The site on this bacterial PaaI family thioesterase poses a mixed chemical problem. A stretch of strand offers backbone groups that need hydrogen-bond partners, nonpolar helix residues lie beside it, and charged side chains are scattered nearby. A binder has to make up for the water it displaces from each.

Target sequence: MPRMTIADIEALMDRHFPDWRNFSTLEGLTDRELTLRMPFKTQLLRTGGTISGPAMMALADTAAYFMTLALAGPVPGAATANLDIHFLARPRPGDIIATARMLRLGRRLAVSTVELRSDGSEDVVAHATVTYALPSRDAAH

Starting minibinder, 65 residues: QIEDPSNDWVHWRGTAVDFYDEQGRLRSLMIAEKEVEHEGRRYLWIHRQIDNQDKPVEIEVRELP

Predicted structure:
């Protein structure tokens, strides 16, 4: 069962990272999955008319962070220890949907997978493994 | 000379890690790599950037043995 609701995550993000709403929309959360949408914008394109790799990396990272918040609770000080992504197919112009799942939630590390797909497609265009470093309890107050 | 292959991200591999800059702000180092073959020689294209910024993107091309 998630420790934070969508509304809880949105409130934390509004407080700490208010630009998050310009970049993404948090659309779904279950016990096992988090769904995040990156709305299509022309500035996400690179030469050649494709959505950029760095934008997809940022989406995967954000989805993993929200998945971490959902299960670990409010840890705004968590940081990406590692993101590893493979770009598997060309996304269509349009929104990109990230689906995050927690693989391992430990005391100091949260490891998630994230699959990216063009909206309306089942084909995975990118796959990431993301590790978040969680803040020490001693540093929390 | 080889053209920059980043107009198509298929078969690139990306990595990222967060760090704190000298002002204490949390930033991400993003690195993306692709191996290409051109005229019988092998090259590794490497893009490096801080956060999801368009500029500056540091590009390195390294010939492989």
């Amino acid at each position: 069962m998630p420790r934070m609701t969508i509304a809880d995550i949105e409130a934390l993000m509004d407080r700490h990272f208010p630009d998050w709403r310009n970049f993404s929309t948090l659309e779904g959360l279950t016990d096992r999955e988090l769904t995040l949408r990156m709305p299509f914008k022309t500035q996400l394109l690179r030469t050649g008319g494709t959505i950029s790799g760095p934008a997809m990396m940022a989406l995967a990272d954000t989805a993993a962070y929200f998945m971490t918040l959902a299960l670990a609770g409010p840890v705004p000080g968590a940081a990406t220890a590692n993101l590893d992504i493979h770009f598997l197919a060309r996304p269509r112009p349009g929104d990109i949907i990230a689906t995050a799942r927690m693989l391992r939630l430990g005391r100091r590390l949260a490891v998630s997978t994230v699959e990216l797909r063009s909206d309306g497609s089942e084909d995975v265009v990118a796959h990431a493994t993301v590790t978040y470093a969680l803040p020490s309890r001693d540093a929390a107050h | 000379q080889i053209e920059d292959p980043s107009n198509d991200w298929v078969h690139w591999r990306g990595t990222a890690v967060d760090f704190y800059d000298e002002q204490g702000r949390l930033r991400s180092l993003m690195i993306a790599e692709k191996e290409v073959e051109h005229e019988g020689r092998r090259y590794l294209w490497i893009h490096r950037q801080i956060d999801n910024q368009d500029k500056p993107v540091e590009i390195e091309v390294r010939e492989l043995p």

All structures and binding changes here are computed predictions, not experimental observations. Each step is compared with the working design, the best variant so far. At the start, the binder's first strand pairs with the target backbone between T80 and F87, while its second strand faces the target helix carrying P54 and M57.

The first step, W9F, is expected to hurt. In the loop before the binder's first strand, W9 rests against target S52, G53, P54 and F87. The variant cannot be placed reliably, but the smaller ring plausibly covers too little of that surface. W9 stays.

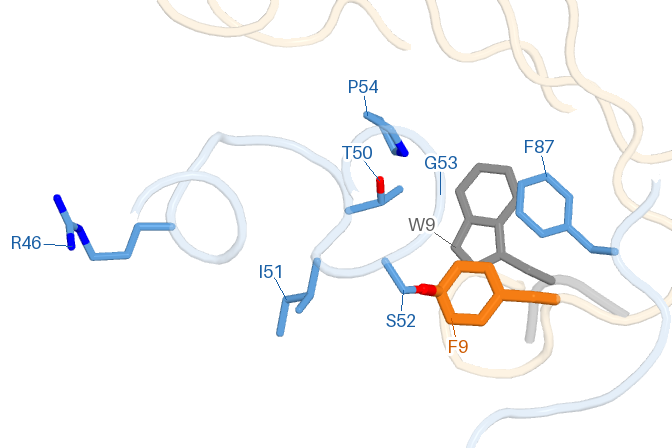
W9F near target G53, P54 and F87, with the old side chain gray, the new one orange and target residues blue. Here and below, any dashes link polar atoms that lie close in one sampled model; the text follows the consensus of the predictions, so the two can differ.

With W12T+Q53D, the modelled interaction gets weaker. First-strand W12 pairs with the backbone of target F87 and packs against that residue, while binder loop residue Q53 has no steady partner. Losing the aromatic ring is a possible cause, but no dependable structure emerges and the replacements cannot be separated. Neither is kept.

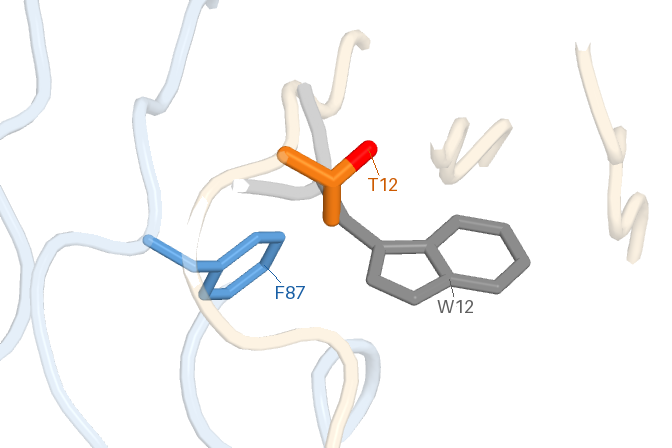
W12T beside target F87.

A32L is predicted to be very helpful. Alanine on the second strand makes no lasting contact, whereas leucine reaches target P54, M57 and F87. It probably fills a nonpolar gap between the target's helix and strand, shielding both from water. L32 joins the working design.

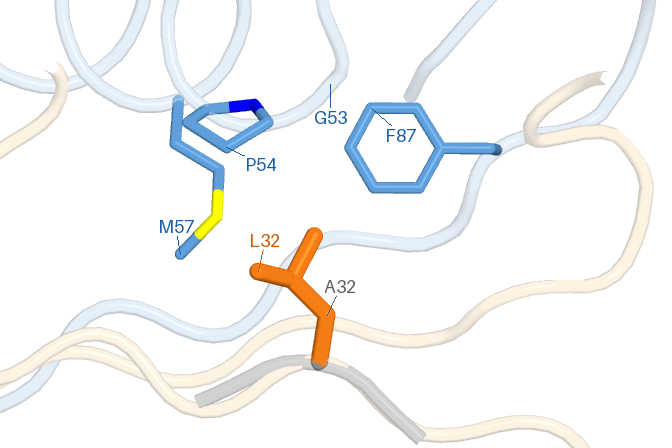
A32L with target P54, M57 and F87.

D54F leaves the modelled interaction about the same. This binder loop position gains a contact with target S52, but a small polar serine presumably offers a phenyl ring little to bury. The working design keeps D54.

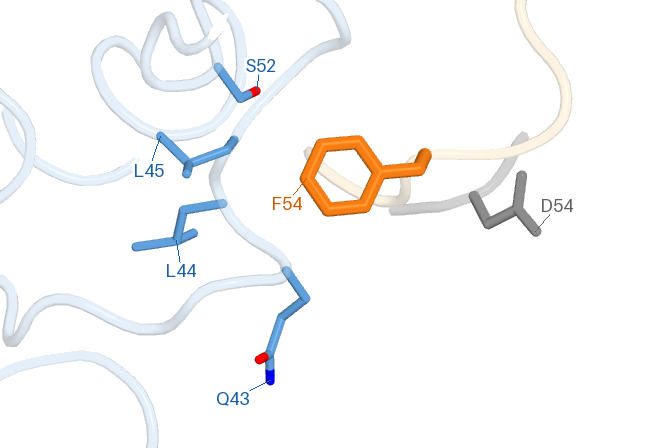
D54F near target L44 and S52.

G14V+L32I is expected to hurt badly. Binder G14 pairs with the backbone of target I85, and L32 occupies the nonpolar patch. Valine may crowd the paired strands, or isoleucine's earlier branch may fit the patch poorly. With both changed together and no trustworthy placement, the blame stays unassigned, and both are dropped.

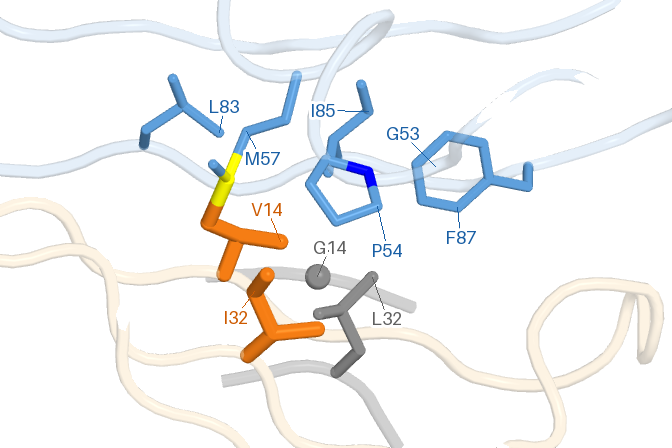
G14V+L32I with target M57, I85 and F87.

The modelled interaction gets much weaker with A16S. First-strand A16 both pairs with and packs against target L83. The serine variant has no reliable bound structure, but a hydroxyl here would likely give up water without finding a new partner. Alanine remains.

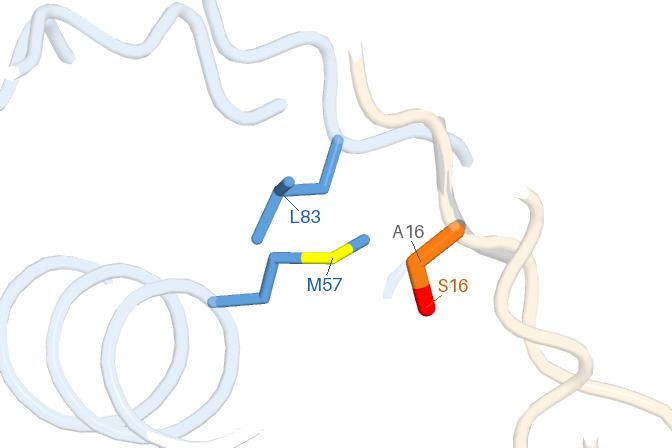
A16S beside target M57 and L83.

H11I is predicted to be very harmful, and is discarded. At the start of the first strand, H11 holds target F87 through backbone hydrogen bonding alone. The variant's position on the target is uncertain; perhaps isoleucine, branched close to the main chain, restricts the shape this pairing needs.

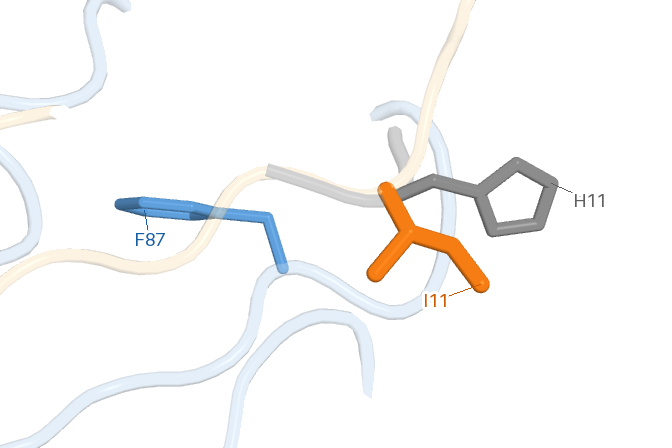
H11I next to target F87.

L26E is expected to hurt. Second-strand leucine leans on target A79, while glutamate finds no stable contact. Binder V17 also loses target A81, D18 loses its backbone pairing with target T80, and W12 stops packing against target F87. This suggests that L26, which is retained, helps seat the neighbouring strand.

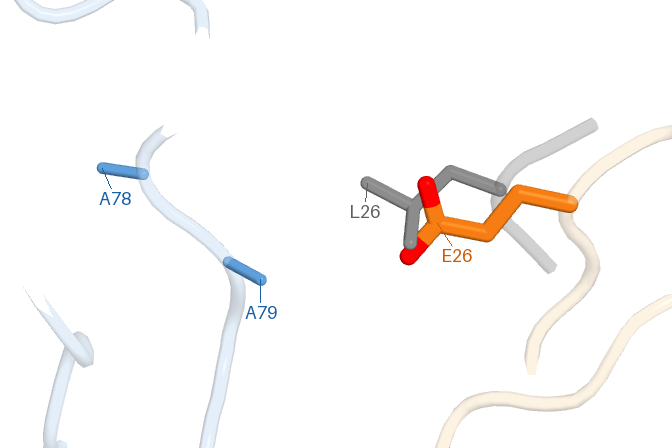
L26E near target A78 and A79.

With N52W, the modelled interaction gets stronger. The loop asparagine touches target P54 and A58; tryptophan keeps both and adds target F23, L44 and A55. Its broad ring appears to bury nonpolar surface that a small amide cannot reach. W52 is carried forward.

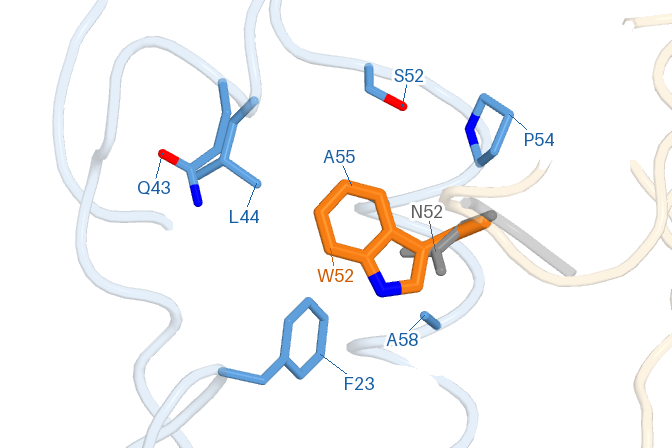
N52W among target F23, L44, P54, A55 and A58.

W52F is predicted to be harmless but brings no gain. Phenylalanine keeps target A58 and trades the other partners for target M57 and D61, while binder D54 forms a salt bridge with target R46. The gains may offset the losses, and W52 stays.

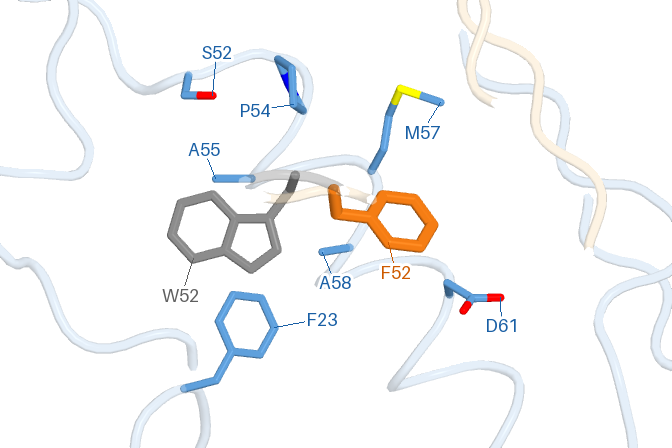
W52F with target F23, M57, A58 and D61.

D18N makes the modelled interaction much weaker. First-strand D18 lies near target D61, so removing its charge should ease repulsion. Yet aspartate also hydrogen-bonds to the backbone of target T80, and asparagine loses those bonds, keeping only packing and a bond to that residue's side chain. Contacts shift as far away as binder W9 and V10. The backbone bonding apparently outweighs the repulsion, and D18 is retained.

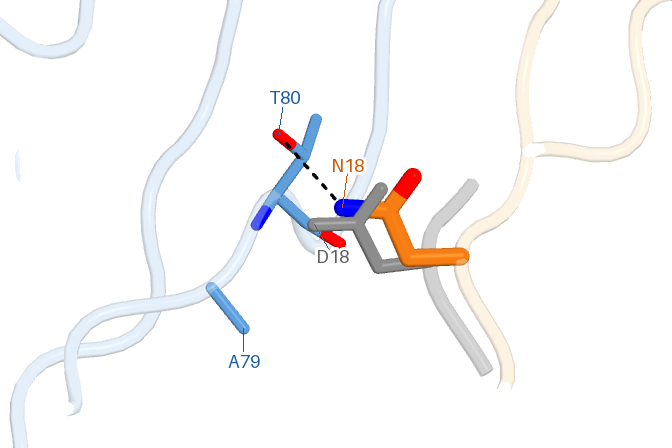
D18N beside target A79 and T80.

H11G is expected to help. Backbone pairing with target F87 persists, and binder V10 gains contact with target L88. Together with the isoleucine result, this suggests a backbone shape that glycine adopts easily, histidine tolerates and isoleucine resists. G11 enters the working design.

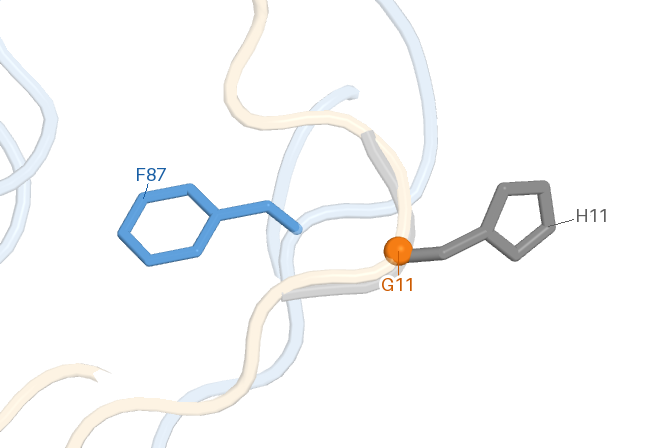
H11G next to target F87.

S28Q+V57Y is predicted to be helpful, and both replacements are kept. Second-strand S28 has no steady partner, but the longer glutamine hydrogen-bonds to target D61. Binder position 57, on the fourth strand, makes no steady target contact before or after. Some contacts lapse, including D18's bond to the side chain of target T80. The new bond is an appealing explanation, but neither replacement is tested alone.

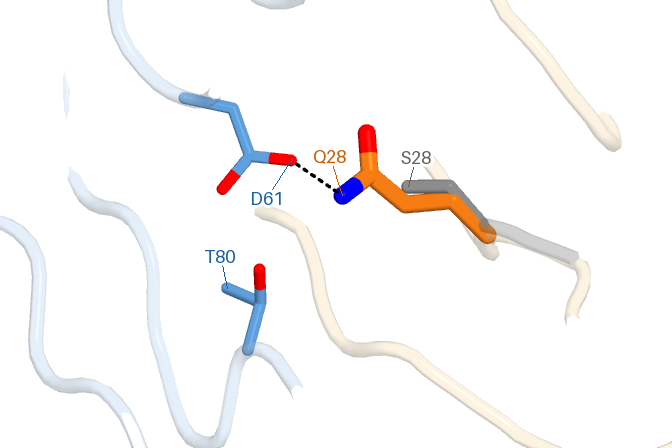
S28Q with target D61 and T80.

With A16F, the modelled interaction gets weaker. The ring keeps target L83 and adds target M57, D61 and T80, but binder R13 loses its salt bridge to target D84, and V17 and D18 lose packing against target A81 and A79. The extra bulk probably pushes the paired strands out of their best fit. A16 stays.

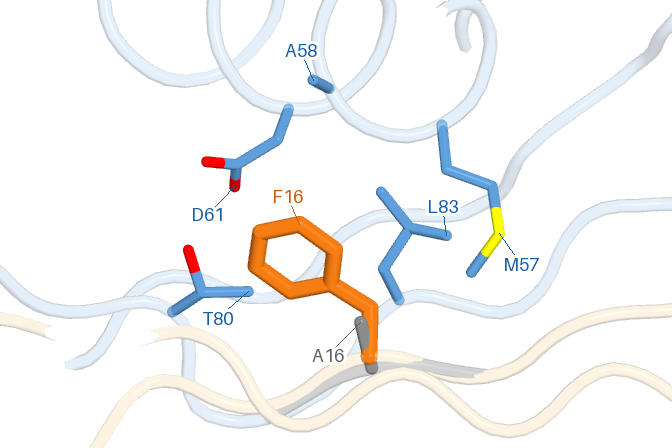
A16F among target M57, D61, T80 and L83.

L32K is expected to hurt severely. Lysine touches the same target residues as leucine, P54, M57 and F87, but probably pays heavily for bringing a charge among them. The binder's loop contacts also rearrange, and D8 loses its salt bridge to target R90. Leucine is retained.

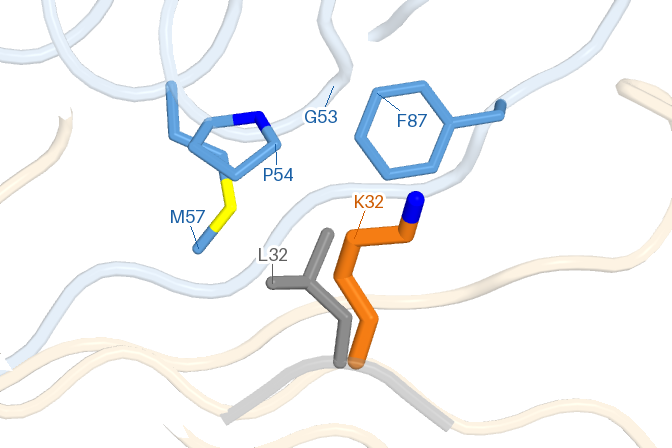
L32K with target P54, M57 and F87.

V17R is predicted to make little difference. First-strand valine sits against target A81, whereas arginine only grazes target T80 and A81. This side chain seems to contribute little, and V17 remains.

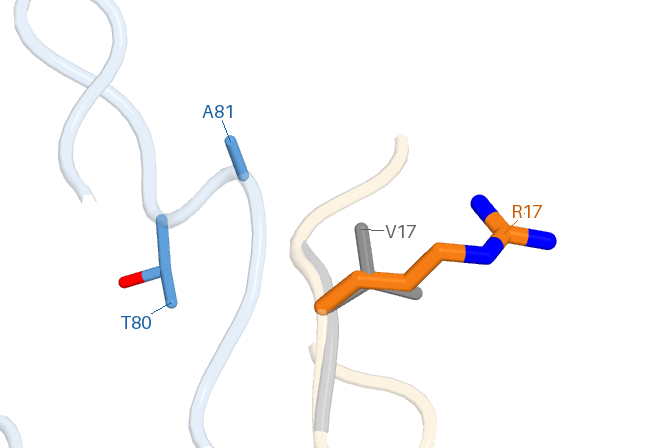
V17R near target T80 and A81.

The best design overall carries H11G+S28Q+A32L+N52W+V57Y, and its modelled interaction is much stronger than that of the start.

Its sequence: QIEDPSNDWVGWRGTAVDFYDEQGRLRQLMILEKEVEHEGRRYLWIHRQIDWQDKPYEIEVRELP

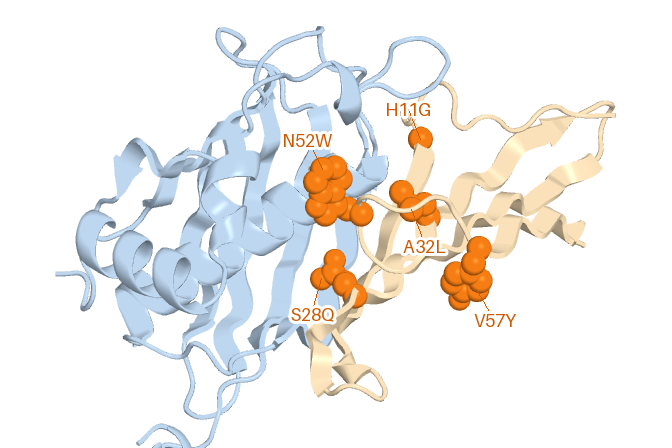
The whole final complex, with the target pale blue, the binder pale orange and side chains that differ from the start as orange spheres.

The predictions favor a binder whose first strand pairs closely with target T80, L83, I85 and F87. That strand does best with glycine at 11, a small nonpolar alanine at 16 and aspartate at 18, despite the nearby like charge. Binder W12 and G14 are prudent to keep, although each is only replaced alongside another residue.

Beside the strand, the predictions favor nonpolar cover around target P54: tryptophan at binder position 9, leucine at 32 and an aromatic ring at 52, with leucine at 26 against target A79. Binder D8, R13 and Q28 supply polar partners for target R90, D84 and D61, though their separate contributions are untested. The changes to avoid are a smaller ring at 9, branching near the backbone at 11, polarity or bulk at 16, an amide at 18, and charge at 26 or 32. Added contacts look worthwhile only when the strand stays well seated.